One leucine, set in a strand among tyrosines and polar side chains, gives this site its character. It belongs to our target, a cyclophilin-like domain-containing protein, and we approach it with a nanobody.

Here is the target: MKLTINGNEFQCTLENNDTAKALLDKLPLTITMNELNGNEKYYNFKERFPTKSQRMSKIYEGEIMLYQNNCLVLFYETFNSGYSYTKIGKISNTENLKAAVGSDDVTVTISK

And here is the starting nanobody: EVQLVESGGGLVQAGGSLRLSCVASGIILSEHMIAWYRQPPGNERDWVATIFDDITNYADSVKGRFTVSRDNAKNTLYLQMNSLEPEDTATYYCWDFPDNIWGQGTLVTVSS

Folding the sequences together gives this model.
Amino acid sequence: MKLTINGNEFQCTLENNDTAKALLDKLPLTITMNELNGNEKYYNFKERFPTKSQRMSKIYEGEIMLYQNNCLVLFYETFNSGYSYTKIGKISNTENLKAAVGSDDVTVTISK
Amino acid sequence: EVQLVESGGGLVQAGGSLRLSCVASGIILSEHMIAWYRQPPGNERDWVATIFDDITNYADSVKGRFTVSRDNAKNTLYLQMNSLEPEDTATYYCWDFPDNIWGQGTLVTVSS
Repeated sequence: MKLTINGNEFQCTLENNDTAKALLDKLPLTITMNELNGNEKYYNFKERFPTKSQRMSKIYEGEIMLYQNNCLVLFYETFNSGYSYTKIGKISNTENLKAAVGSDDVTVTISK
Repeated sequence: EVQLVESGGGLVQAGGSLRLSCVASGIILSEHMIAWYRQPPGNERDWVATIFDDITNYADSVKGRFTVSRDNAKNTLYLQMNSLEPEDTATYYCWDFPDNIWGQGTLVTVSS
């Protein structure tokens, strides 16, 4: 899976779970992801996904998760968390990720 | 039912201060990630600040001028806005991330 953000391409390794498979079935996507907390971008789908939520004590830059059953989250900082997510995947090389997503809402293209 | 009600907006001259309130019902604010957003006239909503587990984060445009605080006894979140600039003119919203609930907003107008 590949994310294209402001002309930068990011390769993603996916989890082997029903949530990741459900996301793959929706690709390609072009979505505007909203800024939150200076560490994440999110997008609320209208449809629901399969979930297998786990409480996360720590989130790592480049991780991609589902919050609740419809909220896709891209993390671009590493921080401690108290919330539960379903893991979807992670970006393999995060070197330019923070600069690419910026501090505002951002358009993300997701493709196979 | 979760509800958030913002108040404290108004007209203020540049360089002035305002304190906004967000009163919550149906949740315990200290247990949720709550964010302040603002929507300038004719523009999209922009992230301003977040509080979770007593950790606060701010957008670069407001760092050092805005402060988030919480009164747990009143179940109320505050946004102290100092050194206001005309660019801070917007409708300010609080947002309950876990429940995806927005308040109605309170208008802040900063005159030069």

Every structure and binding outcome we discuss is a computed prediction, and none has been tested in the laboratory. Numbering runs sequentially along each chain, without an antibody numbering scheme.

That leucine is the target's Leu36. In the starting model, the nanobody surrounds it with Met33 from CDR1, Tyr37 and Trp47 from the framework, and Trp95 and Phe97 from CDR3. CDR2 reaches the target's loop residues Asn37 and Tyr83. Each variant mutates the nanobody and is compared with the template, meaning the leading design at that moment. We begin with the starting sequence in that role.

## Variant 1: position 57

With p.Asn57Tyr in CDR2, predicted binding is essentially unchanged. The original asparagine hydrogen-bonds to the target's Asn37. The tyrosine rests against that residue instead, while the nanobody's Thr50 picks up a hydrogen bond to it. The exchange looks roughly even, and we keep the template.

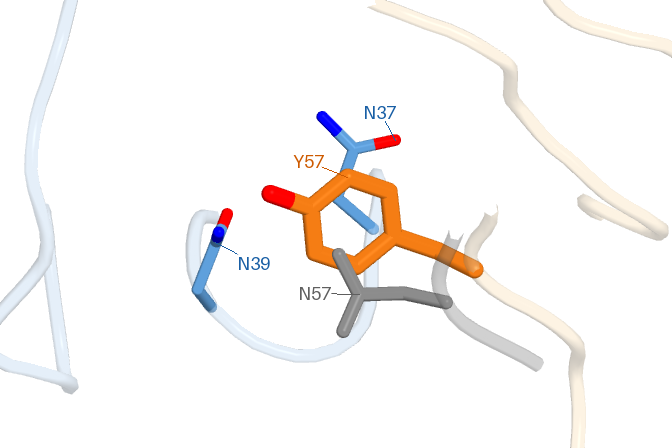
The p.Asn57Tyr mutation beside target Asn37 and Asn39, with the old side chain gray, the new one orange and target residues blue. The close-ups each come from a single predicted structure, whose polar contacts are dashed; the discussion ignores those that don't recur across predictions.

## Variant 2: positions 52 and 97

Combining p.Phe52Met in CDR2 with p.Phe97Leu in CDR3 reduces predicted binding. In the template, Phe52 lies against the target's Gly82 and Tyr83, and Phe97 against its Leu36 and Tyr67. Both replacements are hydrophobic but lack a flat ring, which may matter here. The variant cannot be placed reliably on the target, so we have no new contacts to read, and we cannot separate the two mutations.

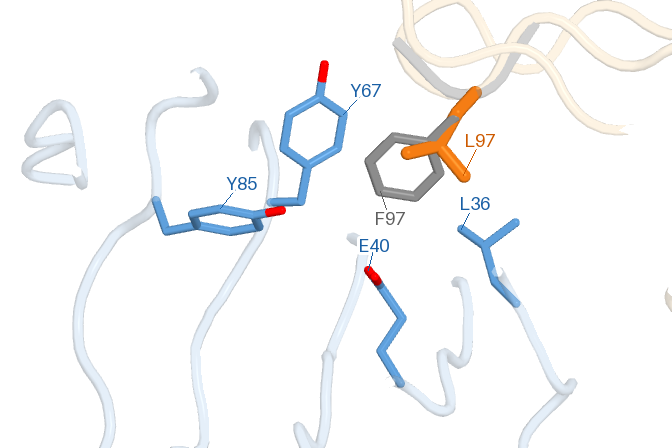
The p.Phe97Leu mutation, overlaid on the template's pose, with target Leu36, Glu40, Tyr67 and Tyr85.

## Variant 3: position 100

Predicted binding is reduced by p.Asn100Gly. This CDR3 asparagine only grazes the target's Asn44, and that contact does little to explain why the variant's placement becomes uncertain. Glycine allows more backbone freedom, so it may loosen the loop.

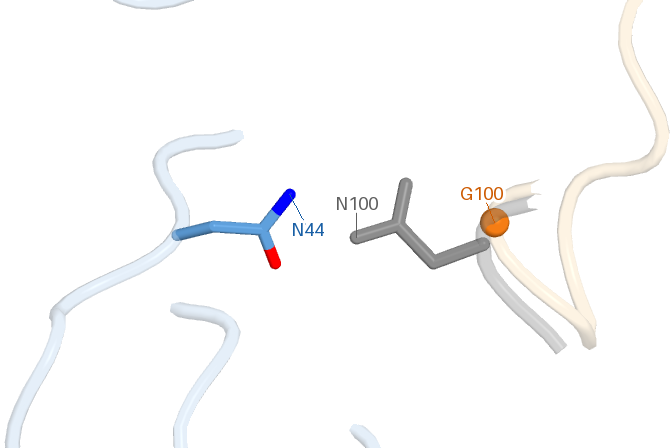
The p.Asn100Gly mutation near target Asn44.

## Variant 4: position 31

Next comes p.Glu31Phe in CDR1, and predicted binding is reduced. The glutamate sits at the rim, just brushing the target's Tyr83. An aromatic ring could in principle pair with that tyrosine, but no dependable complex emerges. The contacts leave this loss unexplained.

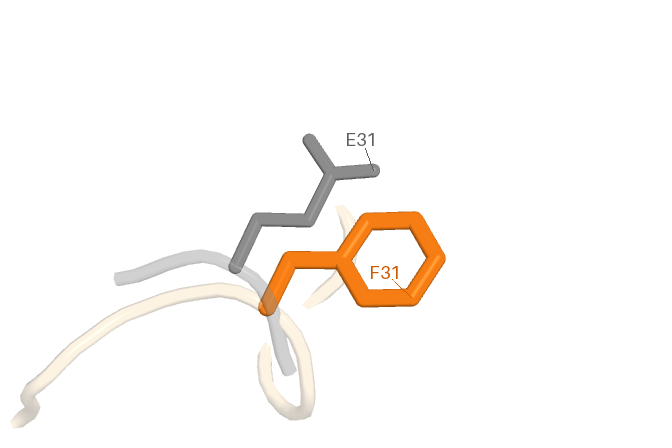
The p.Glu31Phe mutation, with no target residue close enough to be drawn.

## Variant 5: positions 33 and 95

The pair p.Met33Tyr and p.Trp95Val gives reduced predicted binding. Met33 touches the target's Leu36 and Tyr83 and makes a backbone hydrogen bond with the latter, while Trp95 spans the target's Leu36 and Tyr42. The variant has no settled orientation. Tyrosine might crowd one side of the leucine, or valine leave a gap on the other.

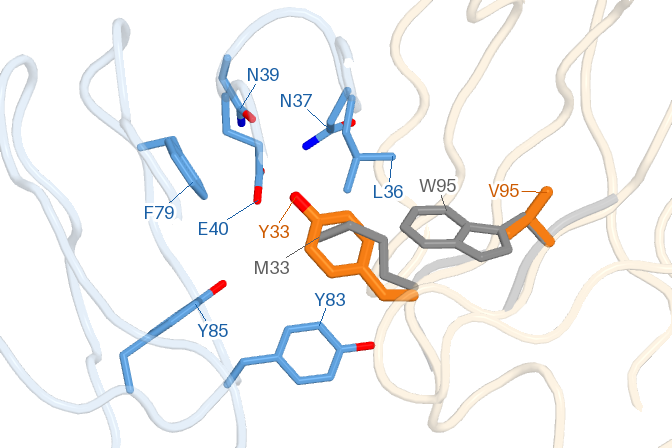
The p.Met33Tyr and p.Trp95Val mutations, overlaid on the template's pose, with target residues including Leu36, Asn37 and Tyr83.

## Variant 6: positions 32 and 95

When p.His32Ile accompanies p.Trp95His, predicted binding is reduced. His32, in CDR1, has only a glancing contact with the target's Tyr83. At position 95, histidine offers a smaller, more polar ring to the target's Leu36 and Tyr42. That is a plausible cost, though the binding geometry is unresolved and either mutation could contribute.

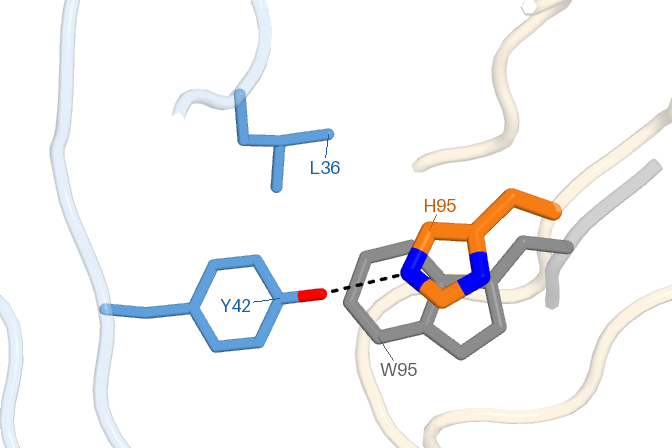
The p.Trp95His mutation with target Leu36 and Tyr42.

## Variant 7: position 95

On its own, p.Trp95Met reduces predicted binding. The tryptophan's contacts with the target's Leu36 and Tyr42 give way to a complex too uncertain to interpret. Since methionine is also hydrophobic, we can infer that the breadth and rigidity of the indole ring matter.

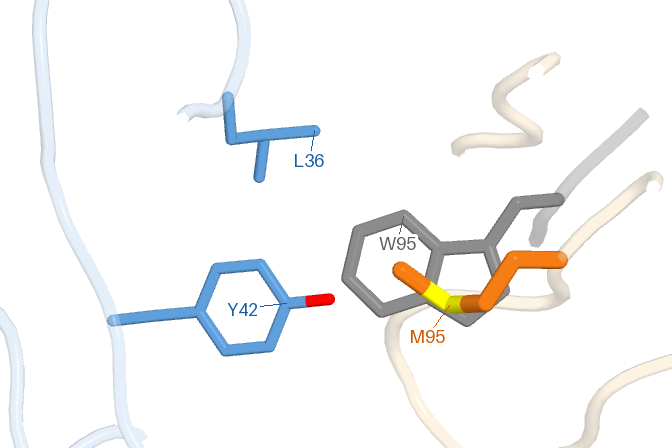
The p.Trp95Met mutation with target Leu36 and Tyr42.

## Variant 8: positions 52 and 97

For p.Phe52Trp together with p.Phe97Met, predicted binding is reduced. A larger ring replaces the one beside the target's Gly82 and Tyr83, and a flexible chain replaces the one against its Leu36 and Tyr67. Either could disturb the fit, and without a trustworthy model we cannot say which does.

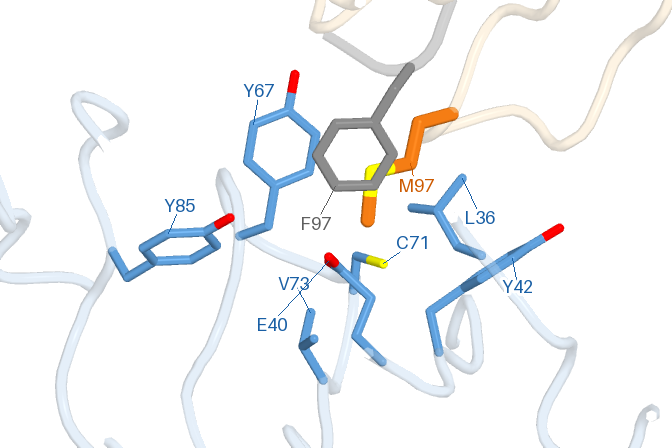
The p.Phe97Met mutation with target residues including Leu36, Glu40 and Tyr67.

## Variant 9: position 97

Introducing p.Phe97Ser leaves predicted binding reduced. The nanobody no longer finds a clear position on the target. Serine is probably too short to cover the target's Leu36 and Tyr67 as phenylalanine does.

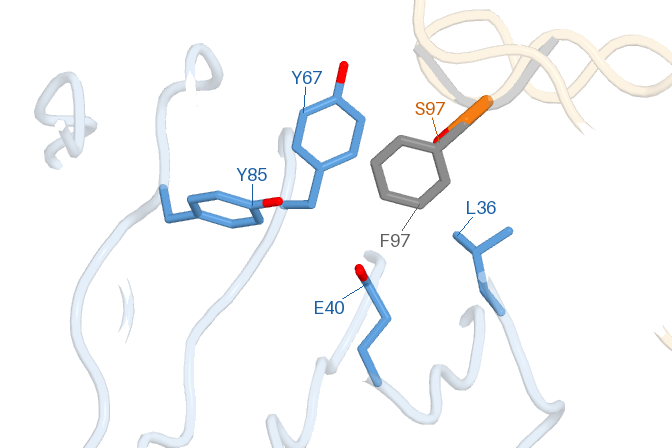
The p.Phe97Ser mutation, overlaid on the template's pose, with target Leu36, Glu40, Tyr67 and Tyr85.

## Variant 10: position 33

Now take p.Met33Leu, for which predicted binding is reduced. Methionine fits against the target's Leu36 and Tyr83, whereas the leucine variant cannot be positioned with confidence. The two side chains are similar in size and hydrophobicity, and the contacts offer no clear reason for the loss in this template.

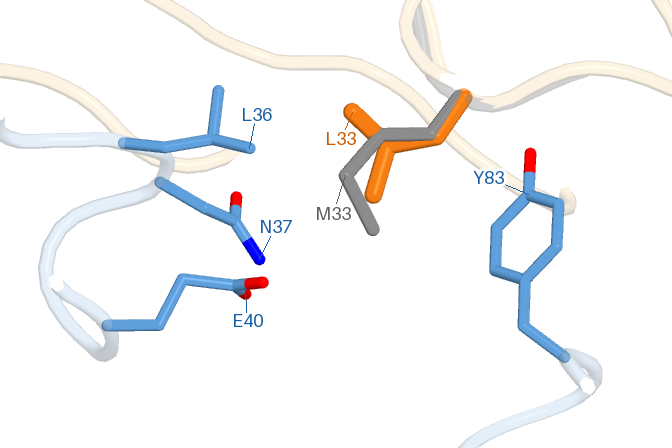
The p.Met33Leu mutation, overlaid on the template's pose, with target Leu36, Asn37, Glu40 and Tyr83.

## Variant 11: position 97

With p.Phe97Arg, predicted binding is greatly improved. Arginine keeps the phenylalanine's contacts with the target's Leu36 and Tyr67 and adds a salt bridge to the target's Glu40. Its long chain can lie along nonpolar surface while delivering a positive charge to the carboxylate, which probably explains the gain.

The rest of the nanobody adjusts. Thr50 gains a hydrogen bond to the target's Asn37 as Asn57 loses its own. Met33 draws away from the target's Leu36, and Pro98 from its Tyr83. This variant becomes the template.

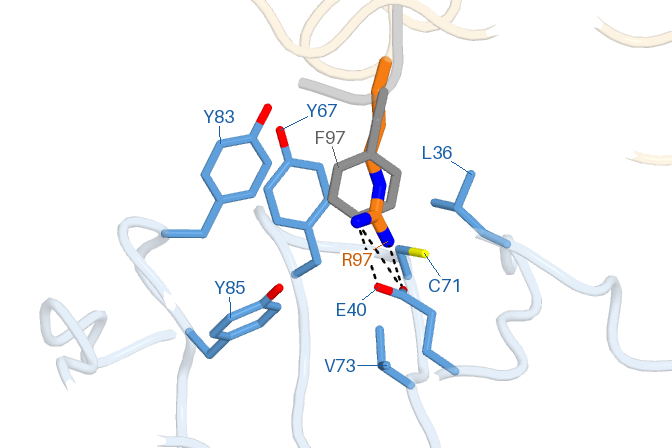
The p.Phe97Arg mutation with target residues including Leu36, Glu40 and Tyr67.

## Variant 12: position 97

Predicted binding is sharply reduced by p.Arg97Lys. Lysine keeps the charge, yet no reliable model shows it reproducing the bridge to the target's Glu40 or the contacts with its Leu36 and Tyr67. Charge alone therefore seems insufficient. Arginine reaches farther, and its flat guanidinium group can donate hydrogen bonds over a wider span.

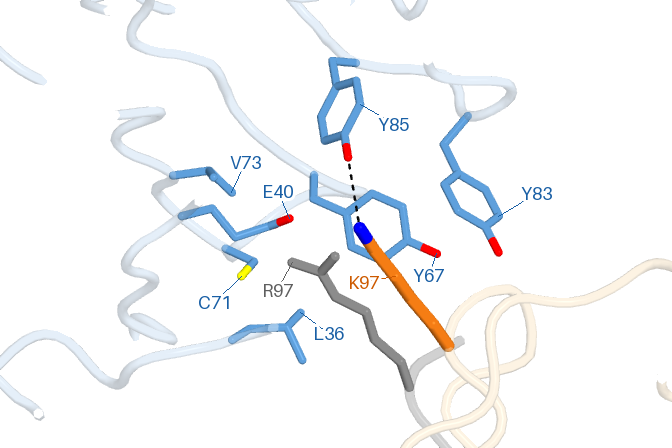
The p.Arg97Lys mutation with target residues including Leu36, Glu40 and Tyr67.

## Variant 13: positions 52 and 97

Together, p.Phe52Asn and p.Arg97His leave predicted binding greatly reduced. Asparagine removes the ring lying against the target's Tyr83. Histidine, short and mostly uncharged at neutral pH, is unlikely to replace the salt bridge to the target's Glu40. The complex becomes ill defined, and the two effects cannot be disentangled.

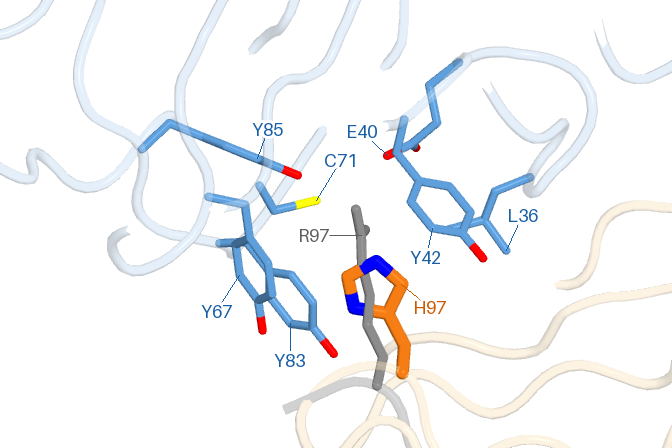
The p.Arg97His mutation with target residues including Leu36, Glu40 and Tyr67.

## Variant 14: positions 33 and 57

Pairing p.Met33Leu with p.Asn57Tyr improves predicted binding. Leu33 restores contact with the target's Leu36 while keeping both the side-chain contact and the backbone hydrogen bond with its Tyr83. Tyr57 leans on the target's Asn37, which Asn57 only skims in this template. The nanobody's Tyr37 also gains a hydrogen bond to the target's Tyr42.

Recall that on the starting sequence, the leucine is unfavorable and the tyrosine neutral. With Arg97 present, both positions have lost contacts, so the replacements may be filling newly available room. Neither is tested alone in this background, and the credit goes to the pair. Both enter the template, alongside Arg97.

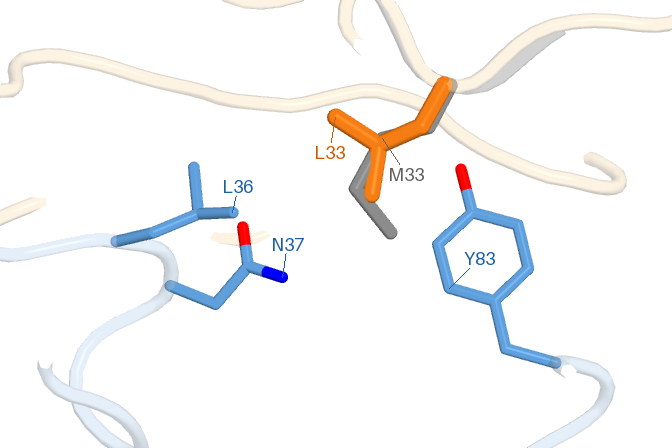
The p.Met33Leu mutation with target Leu36, Asn37 and Tyr83.

## Variant 15: positions 33 and 57

After p.Leu33Val and p.Tyr57Thr, predicted binding is strongly reduced. Both replacements are shorter and branch close to the backbone. Valine may fall short of the target's Leu36 and Tyr83, and threonine may cover less of its Asn37. The model is too uncertain to confirm either idea.

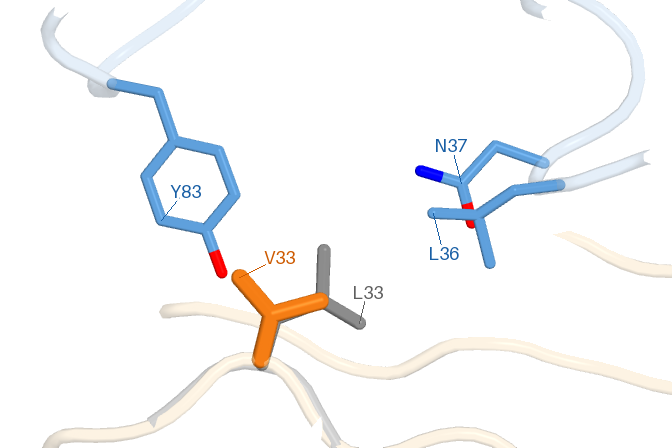
The p.Leu33Val mutation, overlaid on the template's pose, with target Leu36, Asn37 and Tyr83.

## Variant 16: position 97

The reversion p.Arg97Phe greatly reduces predicted binding, and no convincing arrangement of the complex remains. Phenylalanine can contact the target's Leu36 and Tyr67, as the starting model shows, but it cannot form a salt bridge with the target's Glu40. The benefit of Leu33 and Tyr57 thus appears to depend on the arginine.

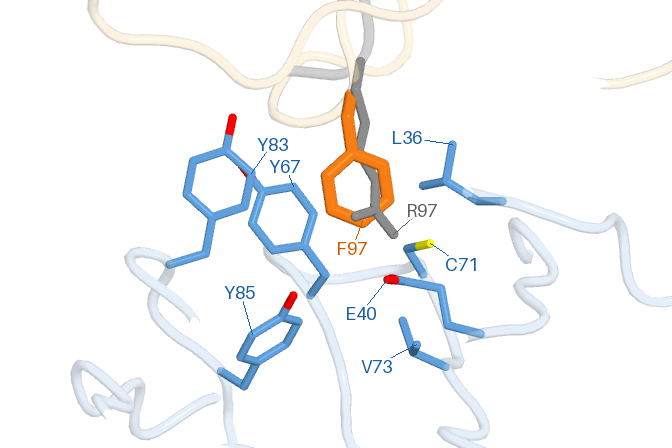
The p.Arg97Phe mutation with target residues including Leu36, Glu40 and Tyr67.

## Variant 17: position 95

With p.Trp95Leu, predicted binding is again much reduced. Where tryptophan covers the target's Leu36 and Tyr42, leucine leaves the nanobody without a well-defined placement. This echoes the methionine result and suggests that the patch needs a broad aromatic face, even with Arg97 in place.

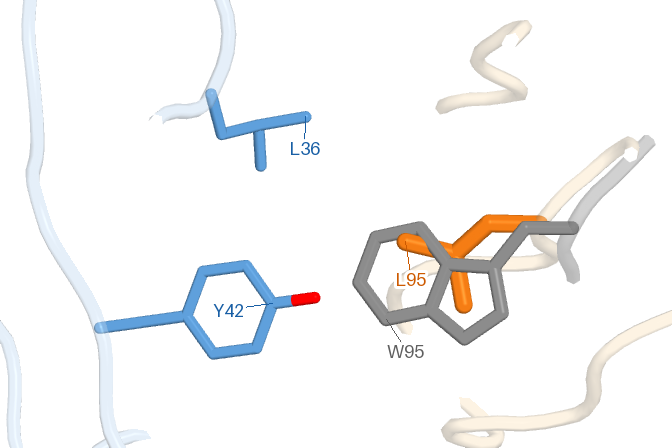
The p.Trp95Leu mutation with target Leu36 and Tyr42.

## Variant 18: positions 57 and 98

The mutations p.Tyr57Trp and p.Pro98Ser reduce predicted binding. Trp57 still rests on the target's Asn37, and Ser98 keeps the proline's backbone hydrogen bond with the target's Gln68. The visible loss lies elsewhere, in the backbone hydrogen bond between the nanobody's Leu33 and the target's Tyr83. A bulkier ring or a more flexible CDR3 might shift the nanobody, but we cannot tell which. The template stands.

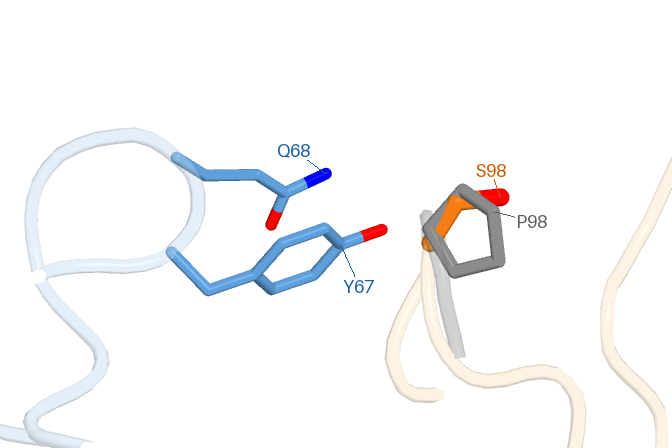
The p.Pro98Ser mutation with target Tyr67 and Gln68.

## What the target asks of a binder

The best design overall is variant 14, carrying p.Met33Leu, p.Asn57Tyr and p.Phe97Arg. Its modelled interface is confident, and its predicted binding is greatly improved over the start.

Here is its sequence: EVQLVESGGGLVQAGGSLRLSCVASGIILSEHLIAWYRQPPGNERDWVATIFDDITYYADSVKGRFTVSRDNAKNTLYLQMNSLEPEDTATYYCWDRPDNIWGQGTLVTVSS

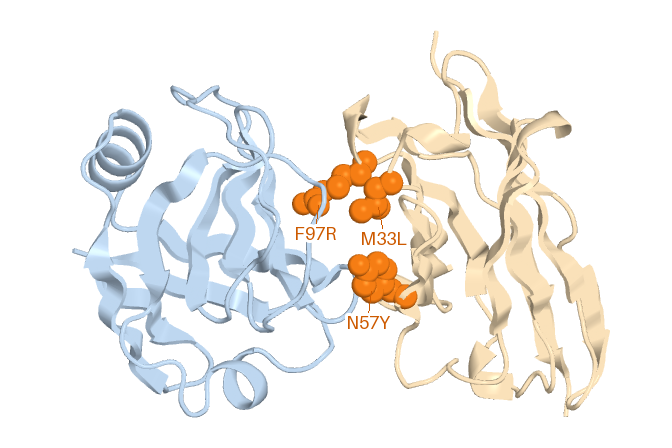
The final complex, with the target pale blue, the nanobody pale orange and the side chains that differ from the start as orange spheres.

The predictions favor a binder that encloses the target's Leu36 and pairs a charge with its Glu40. Arginine at nanobody position 97 contributes to both, and tryptophan at 95 covers the target's Leu36 and Tyr42. With that arginine present, the models prefer leucine at 33, between the target's Leu36 and Tyr83, together with tyrosine at 57, against its Asn37.

Around these, the nanobody retains Phe52 against the target's Tyr83, Thr50 hydrogen-bonded to its Asn37, and Pro98 bonded through the backbone to its Gln68, although none is tested alone. The framework contributes too: Trp47 lies along the target's Glu35 to Gly38, and Tyr37 hydrogen-bonds to its Tyr42 and Glu35 backbone. The nanobody's Glu44 and Asp46 sit near the target's Asp105 and Asp104, respectively, a possible repulsion that remains untested.

The predictions disfavor smaller side chains at nanobody position 95, lysine or phenylalanine in place of Arg97, and shortening positions 33 and 57 together. They also caution against treating lightly contacting residues such as the nanobody's Glu31 and Asn100 as free to change, and against assuming that a mutation behaves the same way in every template.